# Sequence determinants of predicted nanobody binding to a Knr4/Smi1-like domain

The target is a Knr4/Smi1-like domain-containing protein from Bacillota, and the sequence shown may be one domain of it. Domains of this family often occur in bacterial immunity proteins. The binder is a nanobody, a single antibody domain that reaches its target mainly through three loops, CDR1, CDR2 and CDR3. All structures and binding changes described here come from a computational model of the interface; none is measured.

Target sequence: MELLTIDQIISIIEEETLGIDSEIREGIVLNQTELPVSELDRLKKQLQIQDLDAIFRKYILAYNWGQVGFLSYQFGYEDGTSLTWLINRNLEYNDYSTLQKRGLIIIANGNPYTILLDCQFGAVYALDAEMTYDEKIWLAPDFLVFVRAMGTTQSAVWKGCESDFIHLMTRIGHASSLIFWQSLVGVYD

Starting nanobody sequence: QVQLQESGGGLVQAGGSLRLSCAASGRTYNIPIMGWFRQAPGKEREFVAAVRMIGGRTYYADSVKGRFTISRDNAKNTVFLQMNSLKPEDTAVYYCAGMRAFRYLRLSESWDYWGKGTQVTVSS

Structure prediction before any mutation:
Amino acid sequence: MELLTIDQIISIIEEETLGIDSEIREGIVLNQTELPVSELDRLKKQLQIQDLDAIFRKYILAYNWGQVGFLSYQFGYEDGTSLTWLINRNLEYNDYSTLQKRGLIIIANGNPYTILLDCQFGAVYALDAEMTYDEKIWLAPDFLVFVRAMGTTQSAVWKGCESDFIHLMTRIGHASSLIFWQSLVGVYD
Amino acid sequence: QVQLQESGGGLVQAGGSLRLSCAASGRTYNIPIMGWFRQAPGKEREFVAAVRMIGGRTYYADSVKGRFTISRDNAKNTVFLQMNSLKPEDTAVYYCAGMRAFRYLRLSESWDYWGKGTQVTVSS
């Protein structure tokens, strides 16, 4: 098993959701879009971001993340015709000032973790309510690898291949991130 | 393991209201969607309502839209089904269900976790 590409993830979602009403599919299907670069300028201004990782910039504009989630993790909660969902999620966070000082943004939420991105270098982390920011768990080197891992996890759950996915993440991931991936598939001890 | 426990069923007169609760428990659970199905005697189990546990987006069967409301309390890992304007046709065993990954909501085979059910009886 290897990490799926975004194109493979999109194809598997289309296959697994064949025949589902379009209203229901809207929150599952990853739709390609083309948000203007001015949305990044607005994001950086409102969240006071100096630098934003190039991979994140490319992919956050390329797809509608506003209603999309993988398993128990959700990017936006509303239509993603702008980056307003991302801006509001961060501004509404009760410890936003600390995130801003550390150069971090929230990109997704789930149970039990909040998903953080390092604005400058693009690394993705998990943080639960009991952790300090220094205890955050590294998940991926960038947004693209994170999305590919999340989509691969969802495919593994749909196909009943959770053990194969855990073996993959043991091979290619950090030992410290394994608890996140195990919790996500429900194969947990 | 994930365990689902329903409560709040009972006997009610037509036009009345009931509120069902479903508590999810277990060592660790990741259930992006919870919902309700119902089954009347001699009929197939049918979808009633679902909610995304993160973000709160809701889905309803046409037969219950405007009368039933699904909601959740993430702090308690609990979902509720508020049933108003009840009809004799709503009489059924109501099952709480959980789904590990997004699939076809109306198909019971898509749901991974099931409660034991609670009886709702609506008298005319």

Both chains are numbered sequentially from their first residue.

The modelled site combines helical and loop segments of the target. CDR3 crosses two helical regions, where binder F102 packs on target I28, A101 lies against V157 and W158, and R100 forms a salt bridge with E162. CDR2 brings two arginines: R57 pairs with target E26, and R52 hydrogen-bonds around G27, Q67 and Q74. CDR1 sits at the edge, near target L71, S72 and Y188. The site thus offers acidic side chains, apolar patches and exposed backbone.

Each candidate below carries two mutations and is compared with the parent sequence, meaning the best design so far.

## 1. Candidate 1: R27 and P32

This candidate combines R to L at position 27 with P to Q at position 32, both in CDR1. For this pair, the model expects binding to fall. In the parent sequence, R27 packs on target Y188 and P32 on target L71 and S72. The variant has no reliably modelled placement, so its new contacts cannot be read. One possible reason is that polar glutamine suits the neighbourhood of apolar L71 less well than proline. The parent sequence is retained.

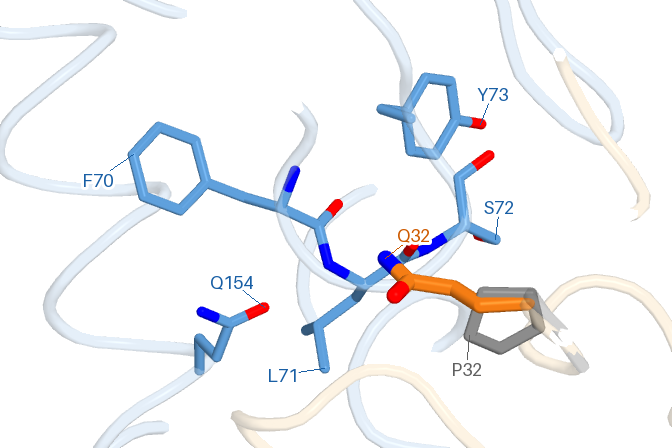
P32Q, laid onto the parent's pose, with the old side chain in gray, the new one in orange and target residues including L71 and S72 in blue. Throughout, dashed lines are the polar contacts of just the one model drawn; the description keeps to bonds found in a majority of the models.

## 2. Candidate 2: R57 and R100

The mutations are R to S at position 57 in CDR2 and R to F at position 100 in CDR3. Applied to this binder, the pair is predicted to be detrimental to binding the target. The parent's R57 forms a salt bridge with target E26 and hydrogen-bonds to Q67 and the backbone of E23. Its R100 forms a salt bridge with E162, packs on V157 and hydrogen-bonds to the backbone of V185. The model cannot place the variant with confidence, but neither serine nor phenylalanine can replace a positive charge facing an acid, which plausibly explains the loss. The parent sequence stands.

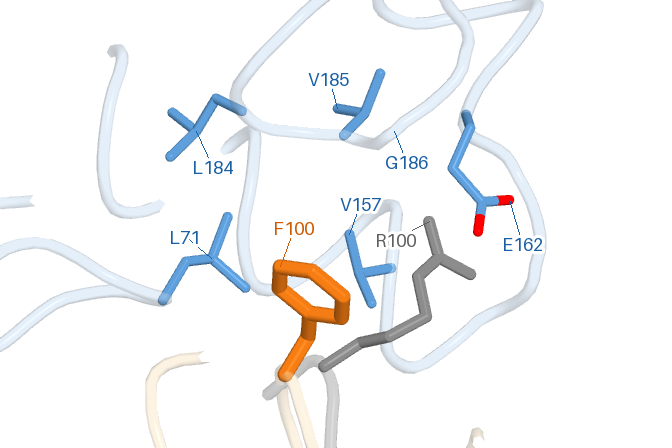
R100F, laid onto the parent's pose, near target residues V157, E162 and V185.

## 3. Candidate 3: G55 and R100

Here G to R at position 55 in CDR2 joins R to P at position 100 in CDR3. Compared with the parent sequence, the two mutations produce looser predicted binding. G55 has only marginal contact with target Y77, whereas R100 holds the E162 salt bridge and the contacts with V157 and V185 described above. No dependable pose shows what the new residues do. Proline is uncharged and cannot maintain the salt bridge, a likely contributor, though the effect of R55 is not separated from it. The parent sequence is unchanged.

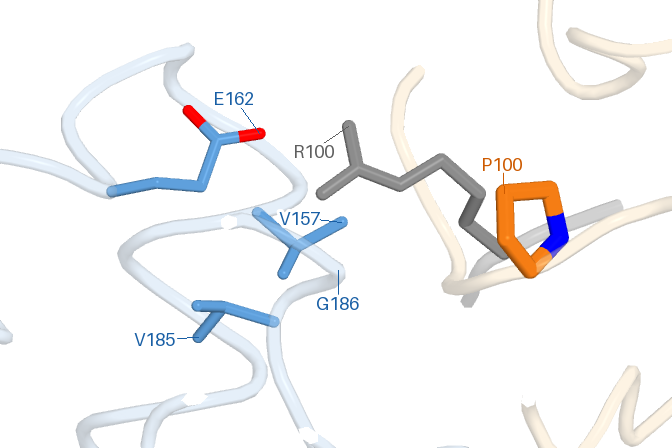
R100P, laid onto the parent's pose, near target residues V157, E162 and V185.

## 4. Candidate 4: R52 and A101

This candidate carries R to E at position 52 in CDR2 and A to E at position 101 in CDR3. For this pair, the model expects binding to fall. Parent R52 packs on target G27 and hydrogen-bonds to Q74 and to the backbone of G27 and Q67; A101 packs on V157 and W158. The variant's own interface remains unresolved. A plausible inference is that glutamate at 101 places a larger, charged group against a largely apolar surface, while glutamate at 52 reverses the arginine's charge. The parent sequence is kept.

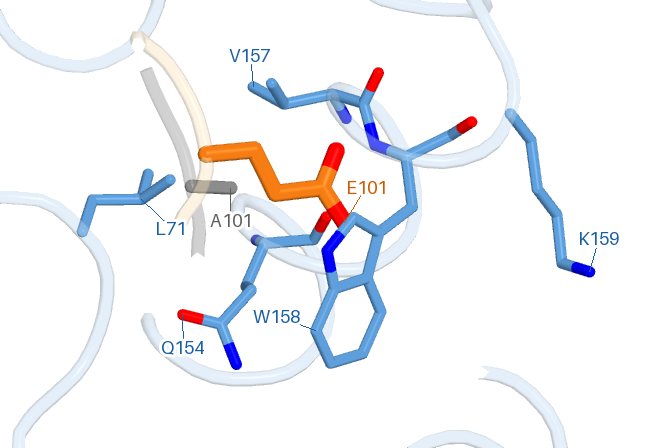
A101E, laid onto the parent's pose, near target residues Q154, V157 and W158.

## 5. Candidate 5: R52 and F102

The mutations are R to S at position 52 in CDR2 and F to D at position 102 in CDR3. Applied to this binder, they are predicted to be detrimental to binding the target. In the parent sequence, R52 makes the hydrogen bonds around target G27, Q67 and Q74, while F102 packs on I28 and its backbone hydrogen-bonds to W158. The model offers no trustworthy placement for the replacements. Aspartate's charge is probably a poor match for apolar I28, and serine is much shorter than arginine. The parent sequence remains in place.

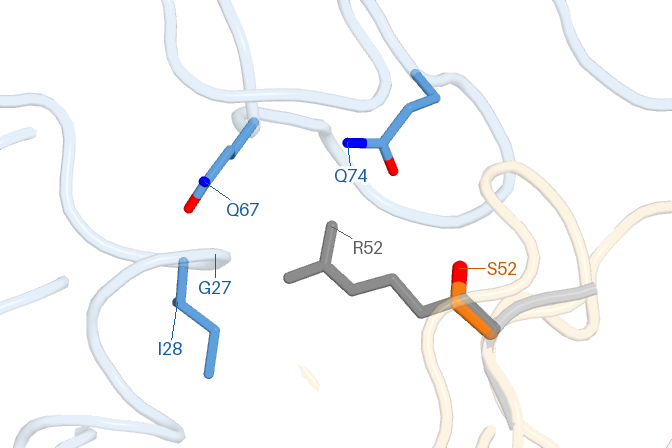
R52S, laid onto the parent's pose, near target residues G27, Q67 and Q74.

## 6. Candidate 6: Y29 and I54

This candidate pairs Y to F at position 29 in CDR1 with I to Q at position 54 in CDR2. Compared with the parent sequence, the two mutations produce tighter predicted binding. Y29 previously had only slight contact with target N111; F29 packs on P112, and its backbone hydrogen-bonds to S72. I54 packed on Q74, Y77 and G110. Q54 keeps all three neighbours and adds a hydrogen bond to Y77, a polar interaction that isoleucine's side chain cannot make and that may help. Elsewhere, binder N30 now packs on target L184. The shares of the two mutations are unknown, and both enter the new parent sequence.

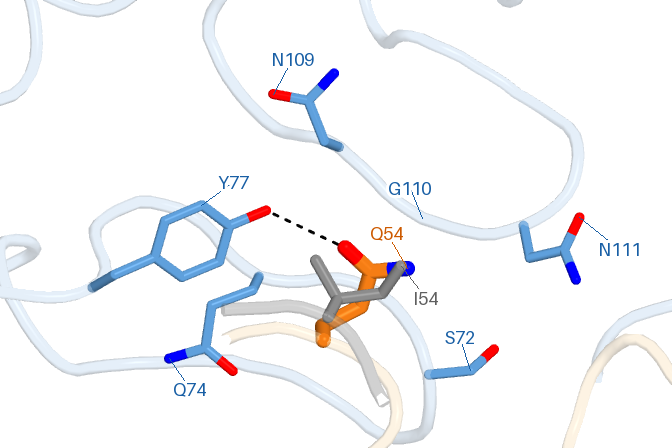
I54Q near target residues Q74, Y77 and G110.

## 7. Candidate 7: R27 and R100

The mutations are R to V at position 27 in CDR1 and R to K at position 100 in CDR3. For this pair, the model expects binding to fall. V27 still packs on target Y188, as R27 did. K100 keeps the packing on V157 and the salt bridge with E162, but lacks arginine's hydrogen bond to the backbone of V185. That missing bond may contribute, although the contacts do not show how much either mutation costs. The parent sequence from candidate 6 is retained.

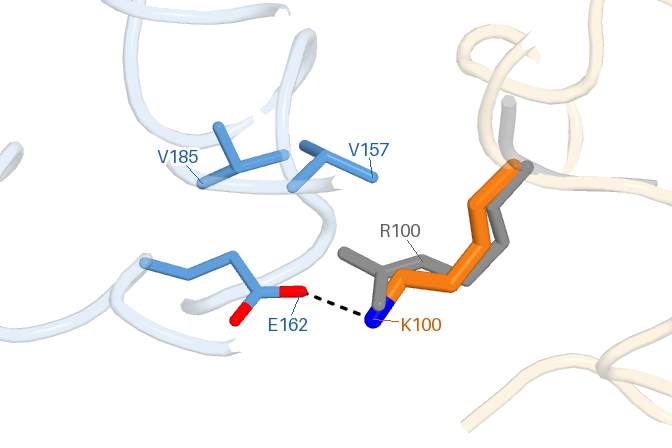
R100K near target residues V157, E162 and V185.

## 8. Candidate 8: F29 and P32

Both mutations lie in CDR1: F to Y at position 29, which restores the starting residue, and P to A at position 32. Applied to this binder, the pair is predicted to be strongly beneficial for binding the target. Y29 keeps the backbone hydrogen bond to target S72 and packs on N111 and S183 as well as P112. A32 packs on S72, where P32 had packed on L71. Tyrosine's added hydroxyl may suit this partly polar pocket, but the contacts do not apportion the large gain. Some contacts also disappear, including the hydrogen bond from binder R103 to the backbone of target W158. Both mutations carry forward.

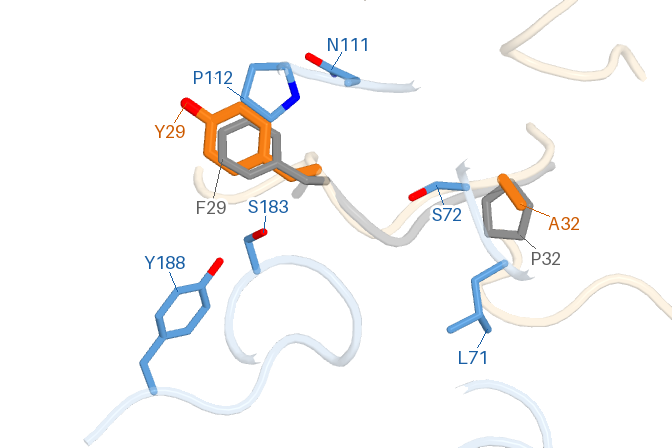
F29Y and P32A near target residues L71, S72, N111, P112 and S183.

## 9. Candidate 9: R52 and Q54

This candidate changes two CDR2 residues: R to S at position 52 and Q to H at position 54. Compared with the parent sequence, the pair produces much looser predicted binding. R52 packs on target G27 and hydrogen-bonds to its backbone; Q54 packs on Q74, Y77, N109 and G110 and hydrogen-bonds to Y77. The replacements cannot be located reliably. Serine's shorter, uncharged side chain probably cannot cover arginine's role, while the part played by histidine is unclear. The parent sequence is unchanged.

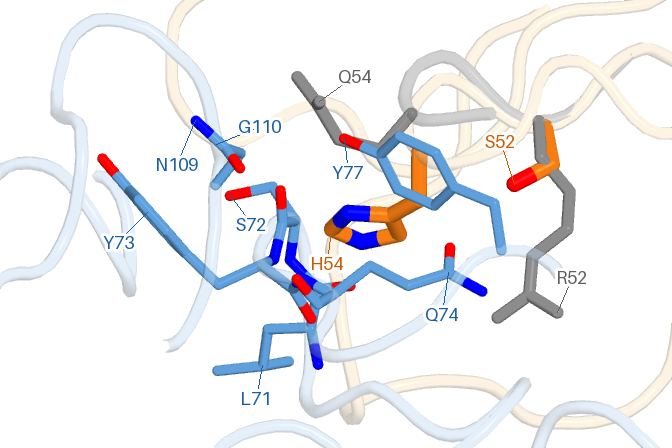
R52S and Q54H, laid onto the parent's pose, near target residues Q74, Y77, N109 and G110.

## 10. Candidate 10: F102 and Y104

The mutations, both in CDR3, are F to S at position 102 and Y to L at position 104. For this pair, the model expects binding to fall sharply. F102 packs on target I24 and I28. Y104 packs on E16, T17, L18 and I20, and its side chain hydrogen-bonds to the backbone of L18. With no confident view of the variant, the inference rests on chemistry: serine is small and polar where the target is apolar, and leucine cannot make tyrosine's hydrogen bond. The parent sequence is kept.

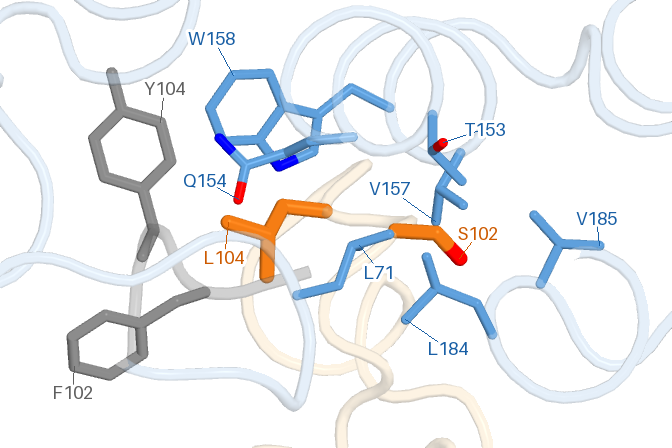
F102S and Y104L, laid onto the parent's pose, near target residues including V157 and W158.

## 11. Candidate 11: F102 and Y104

Here F to I at position 102 joins Y to D at position 104, again in CDR3. Applied to this binder, the pair is predicted to be beneficial for binding the target. I102 still packs on target I28 but no longer on I24. D104 packs only on I20, giving up tyrosine's other contacts. Nearby, the backbone of binder A101 gains a hydrogen bond to target W158. Isoleucine plausibly works because it remains apolar against I28; the contacts do not explain why aspartate is tolerated or favourable. Both mutations join the parent sequence.

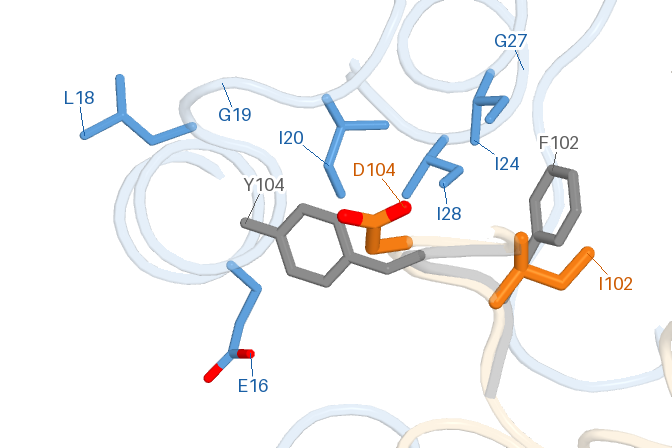
F102I and Y104D near target residues E16, L18, I20, I24 and I28.

## 12. Candidate 12: Q54 and I102

This candidate combines Q to H at position 54 in CDR2 with I to K at position 102 in CDR3. Compared with the parent sequence, it produces much looser predicted binding. H54 packs only on target G110, losing Q54's contacts with Q74, Y77 and N109. K102 still packs on I28, and its backbone hydrogen-bonds to W158, but lysine's charge is likely a poor fit beside isoleucine. Binder R52 also loses its hydrogen bond to the backbone of target G27. The parent sequence stays as it was.

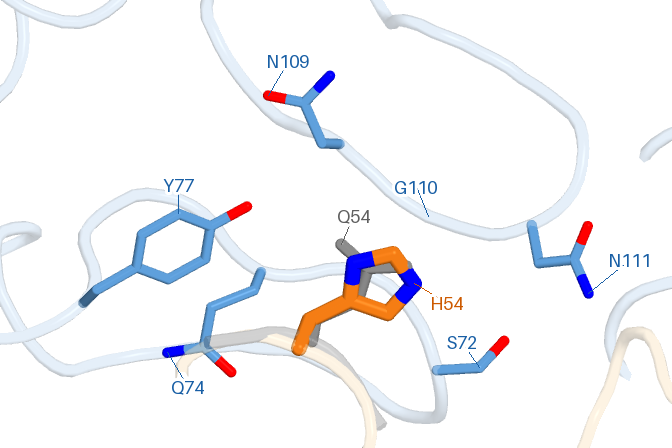
Q54H near target residues Q74, Y77, N109 and G110.

## 13. Candidate 13: G55 and R57

Two CDR2 mutations are combined: G to I at position 55 and R to K at position 57. For this pair, the model expects binding to hold. I55 packs on target Q74 and Y77, which G55 scarcely reached. K57 keeps the salt bridge with E26 and the hydrogen bond to the backbone of E23, but loses the one to Q67. Preserving the positive charge probably limits the cost at 57. With no clear gain, the parent sequence is retained.

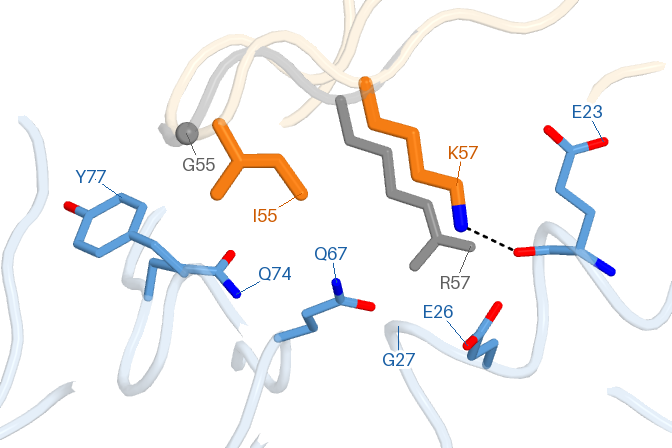
G55I and R57K near target residues E23, E26, Q67, Q74 and Y77.

## 14. Candidate 14: Y29 and I31

The mutations are Y to R at position 29 and I to G at position 31, both in CDR1. Applied to this binder, they are predicted to be detrimental to binding the target. Y29 had packed on target N111, P112 and S183, with a backbone hydrogen bond to S72; R29 only grazes N111. Position 31 has slight contact with S72 before and after. Losing the aromatic ring's packing is a plausible cause, though G31 may contribute. The parent sequence is unchanged.

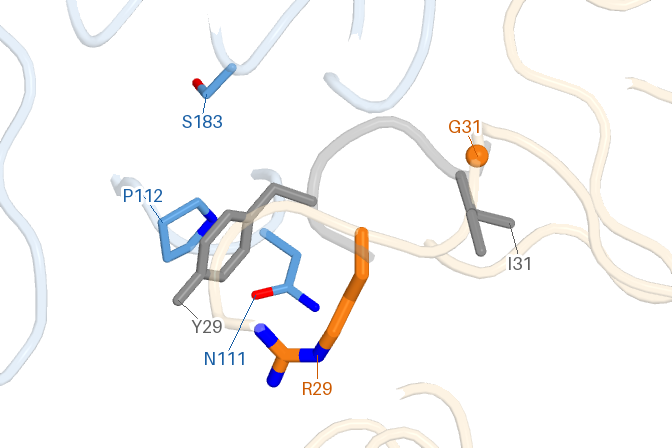
Y29R and I31G near target residues N111, P112 and S183.

## 15. Candidate 15: A101 and R103

This CDR3 candidate carries A to L at position 101 and R to I at position 103. Compared with the parent sequence, the pair produces much looser predicted binding. L101 keeps its packing on target V157 and W158 and adds L71 and Q154, but loses the backbone hydrogen bond to W158. I103 still packs on W158, yet being uncharged it cannot keep R103's salt bridge with E16, a likely part of the cost. The parent sequence is retained.

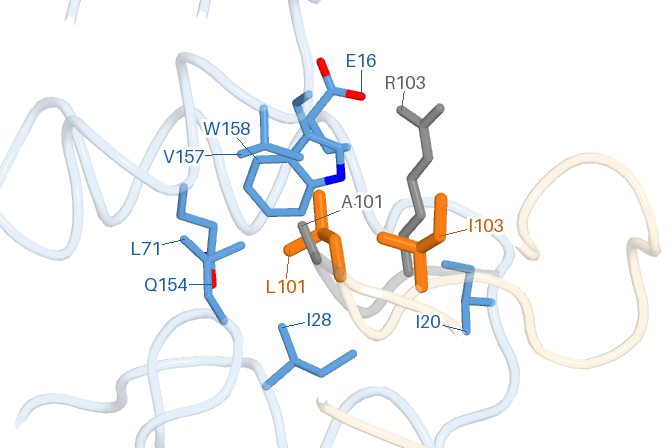
A101L and R103I near target residues E16, L71, Q154, V157 and W158.

## The best design

The best predicted design is candidate 11. It differs from the starting nanobody by P32A, I54Q, F102I and Y104D, and its predicted binding is far better.

Final nanobody sequence: QVQLQESGGGLVQAGGSLRLSCAASGRTYNIAIMGWFRQAPGKEREFVAAVRMQGGRTYYADSVKGRFTISRDNAKNTVFLQMNSLKPEDTAVYYCAGMRAIRDLRLSESWDYWGKGTQVTVSS

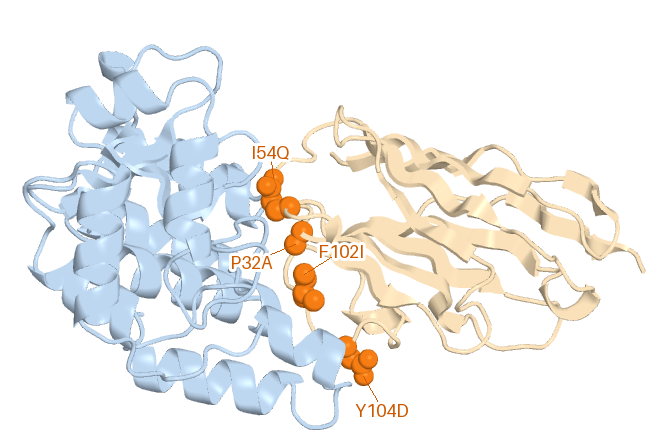
The whole final complex, with the target in pale blue, the binder in pale orange and the side chains that differ from the start as orange spheres.

## What this target wants from a binder

Every candidate changed two residues, so these lessons describe what the predictions favor, not proven single-residue effects.

The predictions favor positive charge opposite the target's acids. Arginine at 100 faces E162; phenylalanine, proline and lysine there all appear in weaker candidates. At 57, facing E26, lysine appears tolerable, whereas serine occurs in a losing pair. R103 is best kept opposite E16. Arginine is also favored at 52, beside G27, since both glutamate and serine accompany losses.

The centre of CDR3 favors a small residue at 101, against V157 and W158: glutamate and leucine both coincide with weaker predicted binding. Position 102 needs an apolar side chain against I28. Isoleucine is preferred in combination, while aspartate, serine and lysine are best avoided. Aspartate at 104 belongs to an improved pair, but its own effect is unresolved.

At the edges, tyrosine at 29 and alanine at 32 are favored together near S72 and P112, with arginine at 29 and glutamine at 32 best avoided. Glutamine at 54 suits the polar surface around Q74 and Y77; histidine there appears in two much weaker candidates. Position 55 seems to accept isoleucine without clear benefit. R27 is the safer choice, because leucine and valine both occur in losing pairs, though neither was tested alone.